# Side-chain changes in a minibinder against a Nudix hydrolase domain

The target was a Nudix hydrolase domain-containing protein.

Target sequence: MPKRSAGILMYRGAGTALELLLVHPGGPFWAKKDDGAWSIPKGEYQPDEEPLACARREFAEELGQAPPQGGYVDLGEVRQRGRKTIAAFGVTGDFEPAALKSVAFEMEWPPRSGRMQSFPEVDRVAWFPPEAARTKILARQIPFIDRLLDRLT

Starting binder sequence: DENEKGLSISSRKFRRQPRKFYRLFKAEYIKAEKANPGLSKKERAALFERVFDQFLKDYAPLLEKADDSM

Nothing was measured at the bench: the structures and the effects on binding are all predictions.

## Helix 1 and the binder's tail

The first variant carried R12M, and its predicted binding was reduced relative to the starting design, which served as the reference. Neither arginine nor methionine kept a lasting contact with the target from this helix 1 position. The binder shifted, however, and its P18 lost contact with target F29. Removing a positive charge may have altered longer-range attraction, but the direct contacts did not explain the result. The change was dropped.

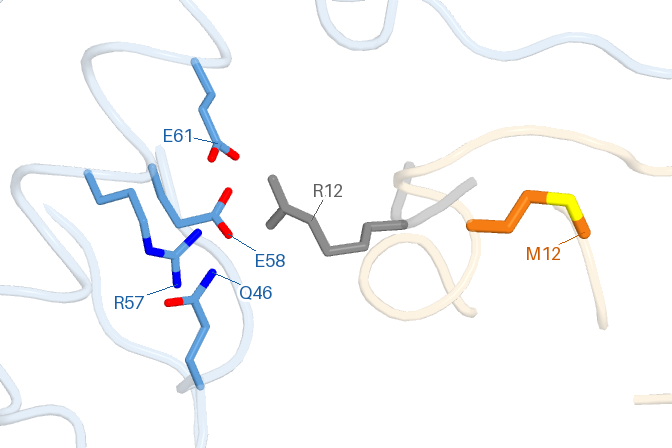
R12M with target Q46, R57, E58 and E61, showing the old side chain in gray, the new one in orange and target residues in blue. The close-ups each come from a single predicted structure, whose polar contacts are dashed; only those that persist from model to model count as bonds in the text.

With F21Y, predicted binding was essentially unchanged. Both rings rested against target F29, although binder P18 again lost its contact with that residue. The added hydroxyl seemed to be tolerated without finding a partner, and the reference kept F21.

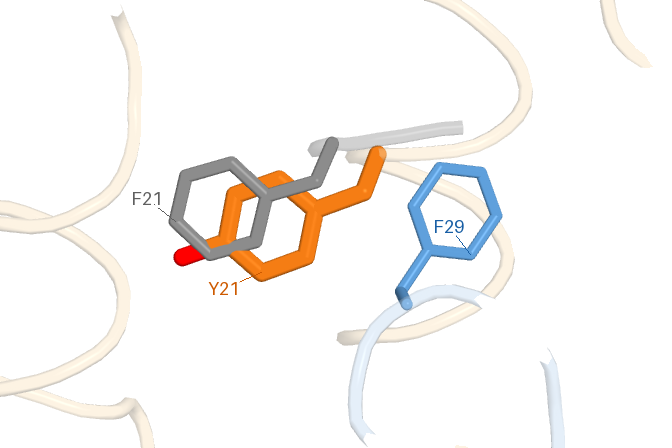
F21Y beside target F29.

R15Y left computed binding about level. Binder R15 had formed a salt bridge with target E58, whereas the tyrosine made no consistent contact. That bridge probably contributed little, as is common when charged groups can interact with water instead. The tyrosine was not adopted.

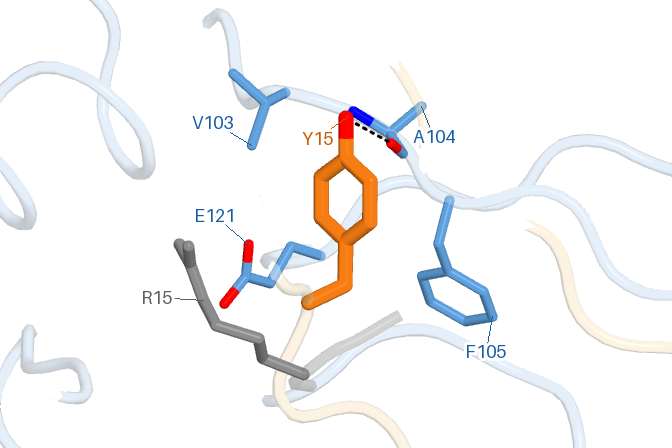
R15Y with target V103, A104, F105 and E121, the old binder overlaid on the new pose.

Q17H also made no appreciable difference to predicted binding. Histidine lay against target F105 as glutamine had, and binder S69 picked up a contact with target W30. Offering a ring to the same partner brought no evident advantage, so Q17 stayed.

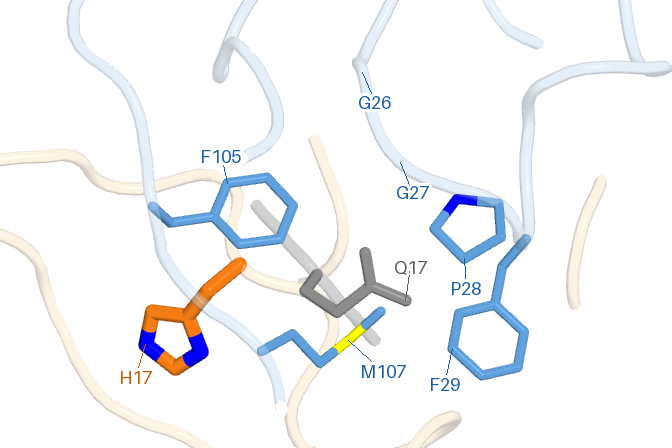
Q17H with target P28, F29, F105 and M107.

At the binder's C-terminus, M70F left predicted binding much as it was. Methionine had touched target P25 and made a backbone hydrogen bond to target K42. In a shifted pose, phenylalanine contacted target H24, P25 and S39 but lacked that bond. The gain and loss may have offset each other, and the change was set aside.

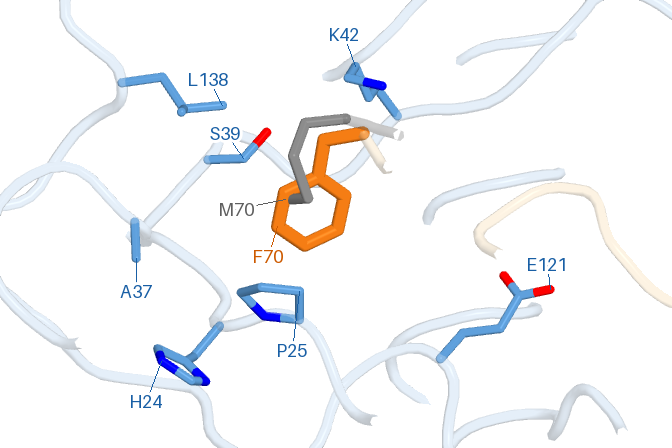
M70F with target H24, P25, S39 and K42.

## Facing the target's W109 to R112 loop

Computed binding went down sharply with K26F. In the reference, this helix 1 lysine lay along target P111 and R112. Lysine can pack with its flexible hydrocarbon stem while leaving its charge in water, and a rigid, wider ring may not have fitted the same space. The variant could not be placed reliably on the target, so that explanation remained an inference. K26 was retained.

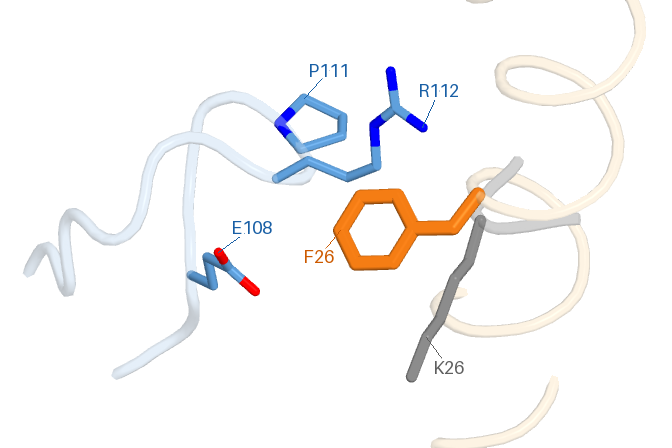
K26F with target E108, P111 and R112.

Y29E, one helical turn further along, greatly reduced predicted binding. The binder's tyrosine had rested on target P111, a favorable pairing of an aromatic face with a proline ring. Glutamate offers a charge and no comparable flat surface, which probably suited this spot poorly. The variant gave no dependable structure of the complex and was discarded.

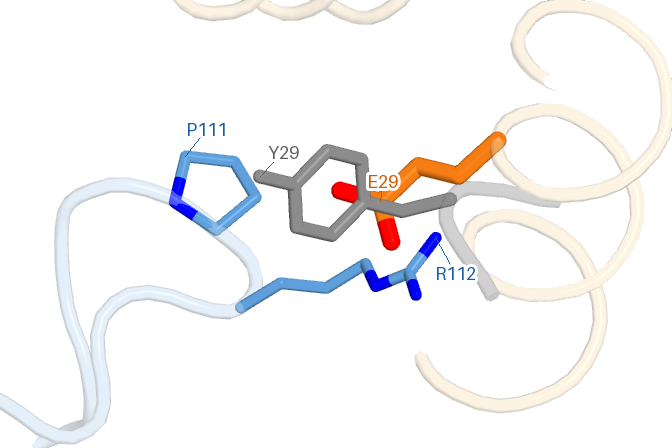
Y29E beside target P111 and R112.

For F25Y, predicted binding was also reduced by a large margin. Binder F25 had nestled among target F29, W109 and P111, and with tyrosine the binder's placement became uncertain. A plausible reason is that this nonpolar cluster had neither room nor a partner for a hydroxyl. The same substitution had been tolerated at binder position 21, so how conservative a change is depends on its surroundings. The reference kept F25.

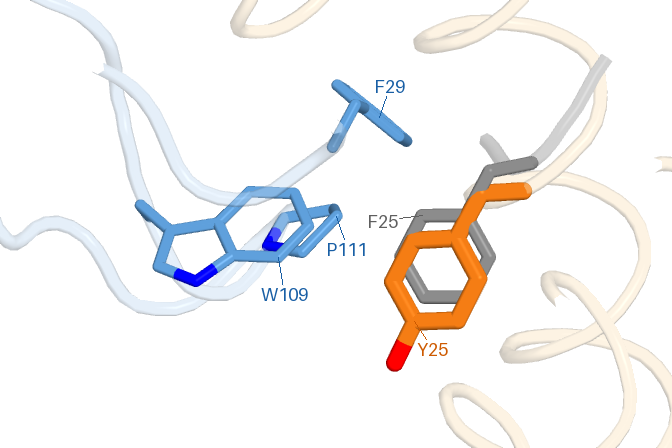
F25Y with target F29, W109 and P111.

## Contacts along the tail and both helices

M70R produced no clear change in computed binding. Arginine gave up the methionine's contacts with target P25 and K42 and found no stable replacement. Together with M70F, this suggested that the binder's terminal residue contributed little in this reference. Methionine stayed.

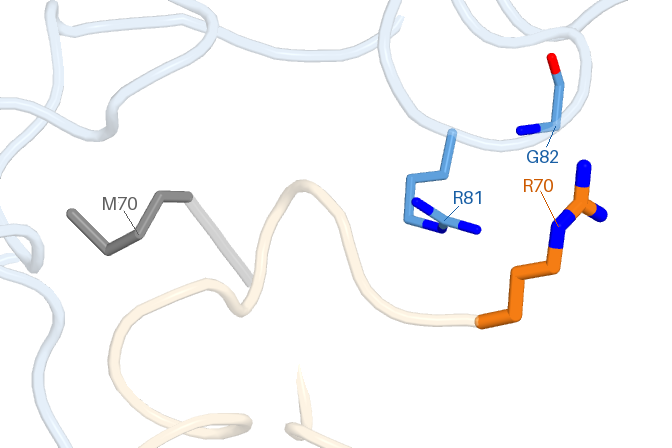
M70R with target R81 and G82, the old binder overlaid on the new pose.

Predicted binding held roughly steady with I9Y, early in helix 1. Isoleucine had contacted target E61 and V103, while tyrosine only grazed target E106. The original packing was apparently dispensable, but the larger ring offered no benefit and was not kept.

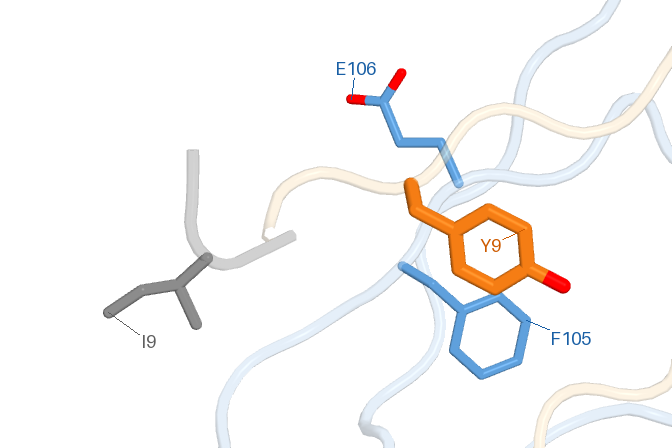
I9Y with target F105 and E106, the old binder superimposed on the new pose.

On helix 2, F48V reduced predicted binding. Phenylalanine had spanned target W109, P110 and P111, whereas the shorter valine reached only P110. Binder Y29 also lost its contact with target P111, and binder L56 parted from target F29. The large ring therefore seemed both to cover the loop and to support packing elsewhere. F48 remained in place.

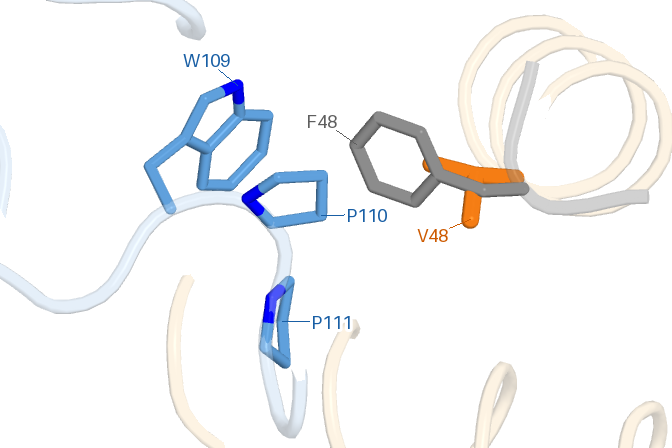
F48V with target W109, P110 and P111.

Back on helix 1, R16H left computed binding about the same. Arginine had formed salt bridges with target E62 and E121, while histidine simply leaned on E121 in a shifted pose. As at binder position 15, attractive-looking charge pairs could be removed at little apparent cost. The starting design was still the reference.

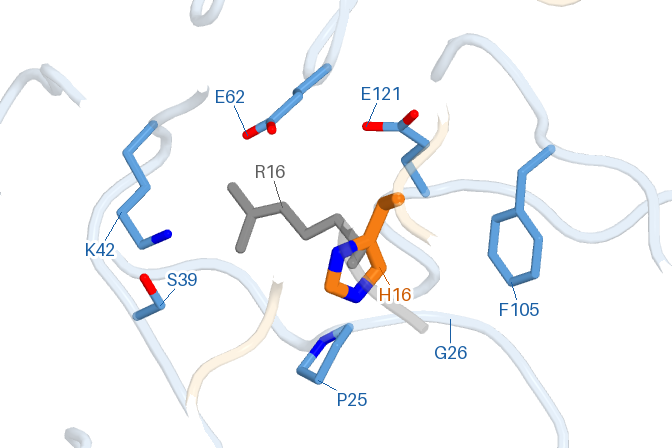
R16H with target K42, E62, F105 and E121.

## Around target W30

With D67L, near the end of helix 2, predicted binding was greatly improved. Aspartate had lain against target R81 without forming a salt bridge. The binder repositioned, and leucine settled against target W30 and A37, nonpolar side chains that suit its branched hydrocarbon much better than a carboxylate.

Elsewhere, binder Q17 reached target W30, binder K65 met target R81, and binder D68 formed a salt bridge with target R140, while binder P18 left target F29. The benefit probably reflected both the leucine's own packing and this wider rearrangement. The D67L variant became the reference.

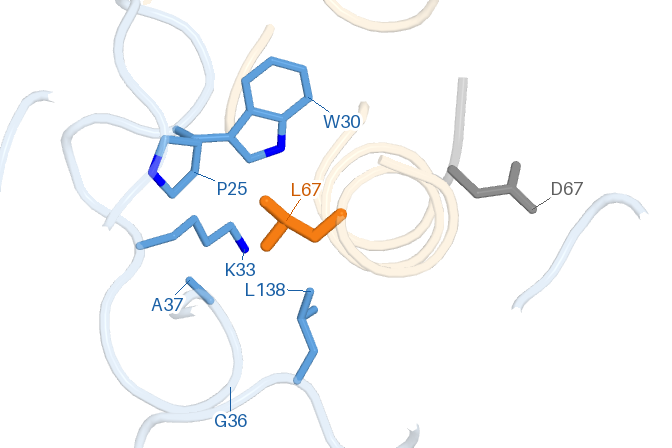
D67L with target P25, W30, K33 and A37, the old binder overlaid on the new pose.

P18V was made on top of D67L, and computed binding went up. Proline at this helix 1 position had touched only target W30, whereas valine contacted target W30, F105 and M107. The pose moved again. Binder I9 came against target E44, binder S10 hydrogen-bonded to that residue's backbone, and binder S11 hydrogen-bonded to target E121, while binder Q17 lost target W30.

Valine probably filled the hydrophobic patch more fully. It also restored the backbone NH that proline lacks, which may have made the helix more regular, though this variant could not separate the two effects. The reference now carried D67L+P18V.

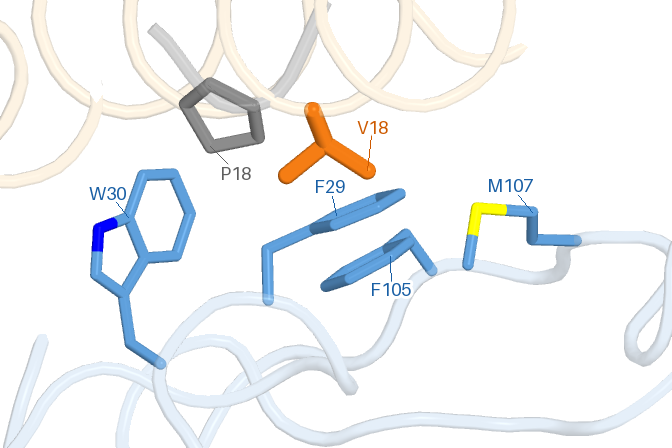
P18V with target F29, W30, F105 and M107.

## Charged surfaces near target K42 and R81

Against this reference, S10K left predicted binding effectively unchanged. The serine's hydrogen bond to the backbone of target E44 gave way to one with the backbone of target K42, along with packing against target G43 and a salt bridge to target E62. However, the new lysine sat close to the positive charge of target K42, and binder D68 lost a salt bridge with target R81. These costs may have cancelled the gains, and S10 was kept.

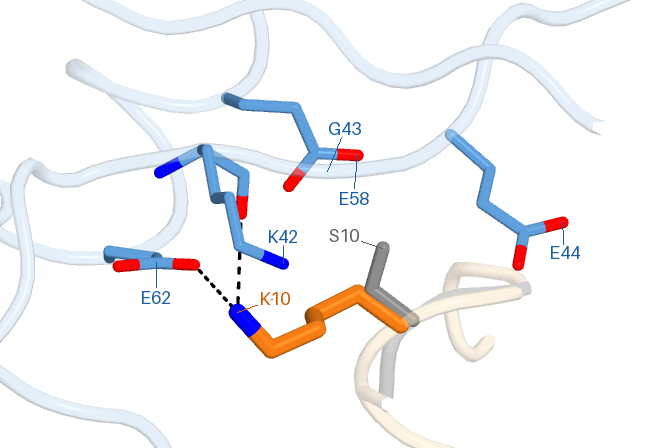
S10K with target K42, G43, E44, E58 and E62.

S10R, at the same position, likewise kept computed binding near that of the reference. In place of the serine's hydrogen bond, arginine lay against target G43 and E62 and formed salt bridges with target E58, E62 and E121. For both lysine and arginine, the cost of shedding water and immobilizing a long side chain may have consumed what the charge pairing offered. Serine again stayed.

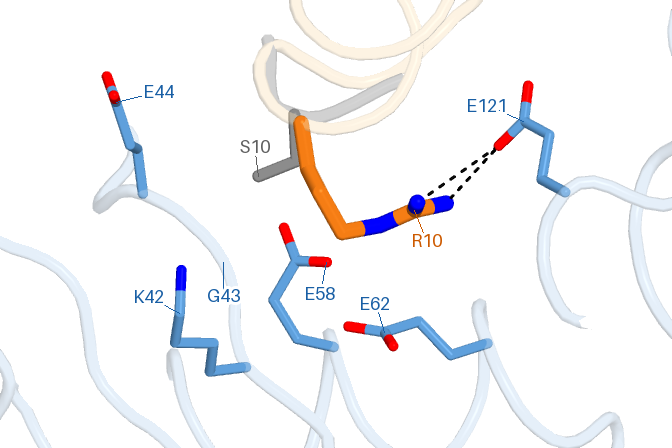
S10R with target G43, E44, E58, E62 and E121.

On helix 2, K65E had little effect on predicted binding. Lysine had rested against target R81, and glutamate preserved that contact while adding a salt bridge. The charges were better matched, but water may have screened their attraction. The change was not carried forward.

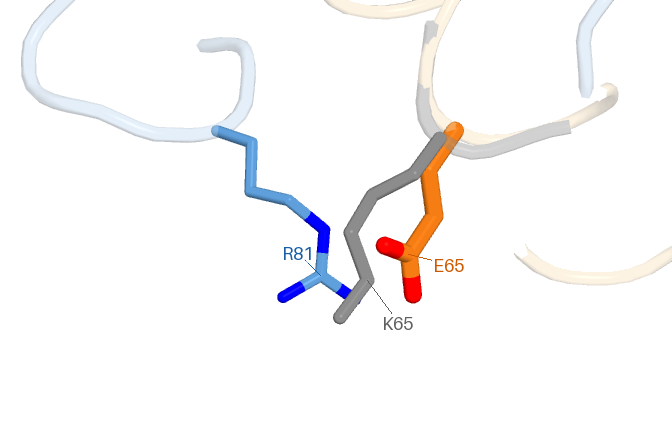
K65E beside target R81.

## The interface as a whole

The best design overall was D67L+P18V. Its predicted binding was greatly improved over the starting design, and its interface was modelled with confidence.

Final binder sequence: DENEKGLSISSRKFRRQVRKFYRLFKAEYIKAEKANPGLSKKERAALFERVFDQFLKDYAPLLEKALDSM

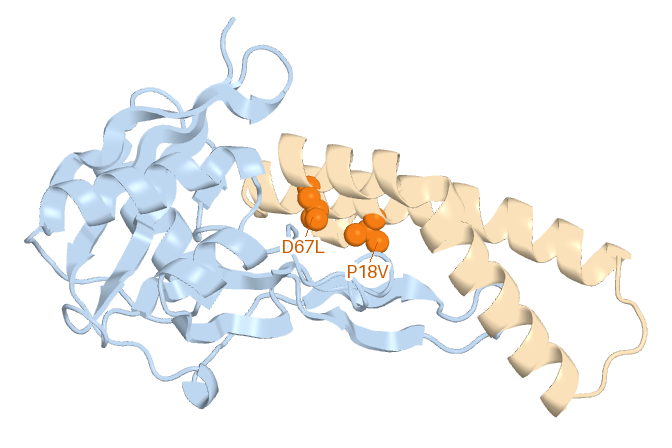
The whole final complex, with the target in pale blue, the binder in pale orange and the side chains changed by D67L+P18V as orange spheres.

The predictions favor a binder that covers two largely nonpolar regions of this target. One comprises target F29 and the W109 to R112 loop. Here they favor phenylalanine at binder positions 25 and 48, tyrosine at 29 and the flexible lysine at 26. Binder Y22 and F52 also packed into this region, although no variant tested them. The other region centers on target W30, with A37, F105 and M107 nearby. It favored aliphatic side chains on the binder: leucine over aspartate at 67, and valine over proline at 18.

The changes to avoid in the binder, according to the predictions, are a hydroxyl on the ring at 25, a bulky aromatic at 26, an acid at 29, a small side chain at 48 and, for less clear reasons, methionine in place of R12. Binder positions 9, 17, 21 and 70 tolerated the substitutions tried. Salt bridges removed at 15 and 16 or added at 10 and 65 scarcely moved computed binding, so the predictions favor well-fitted hydrophobic packing over additional charge pairs.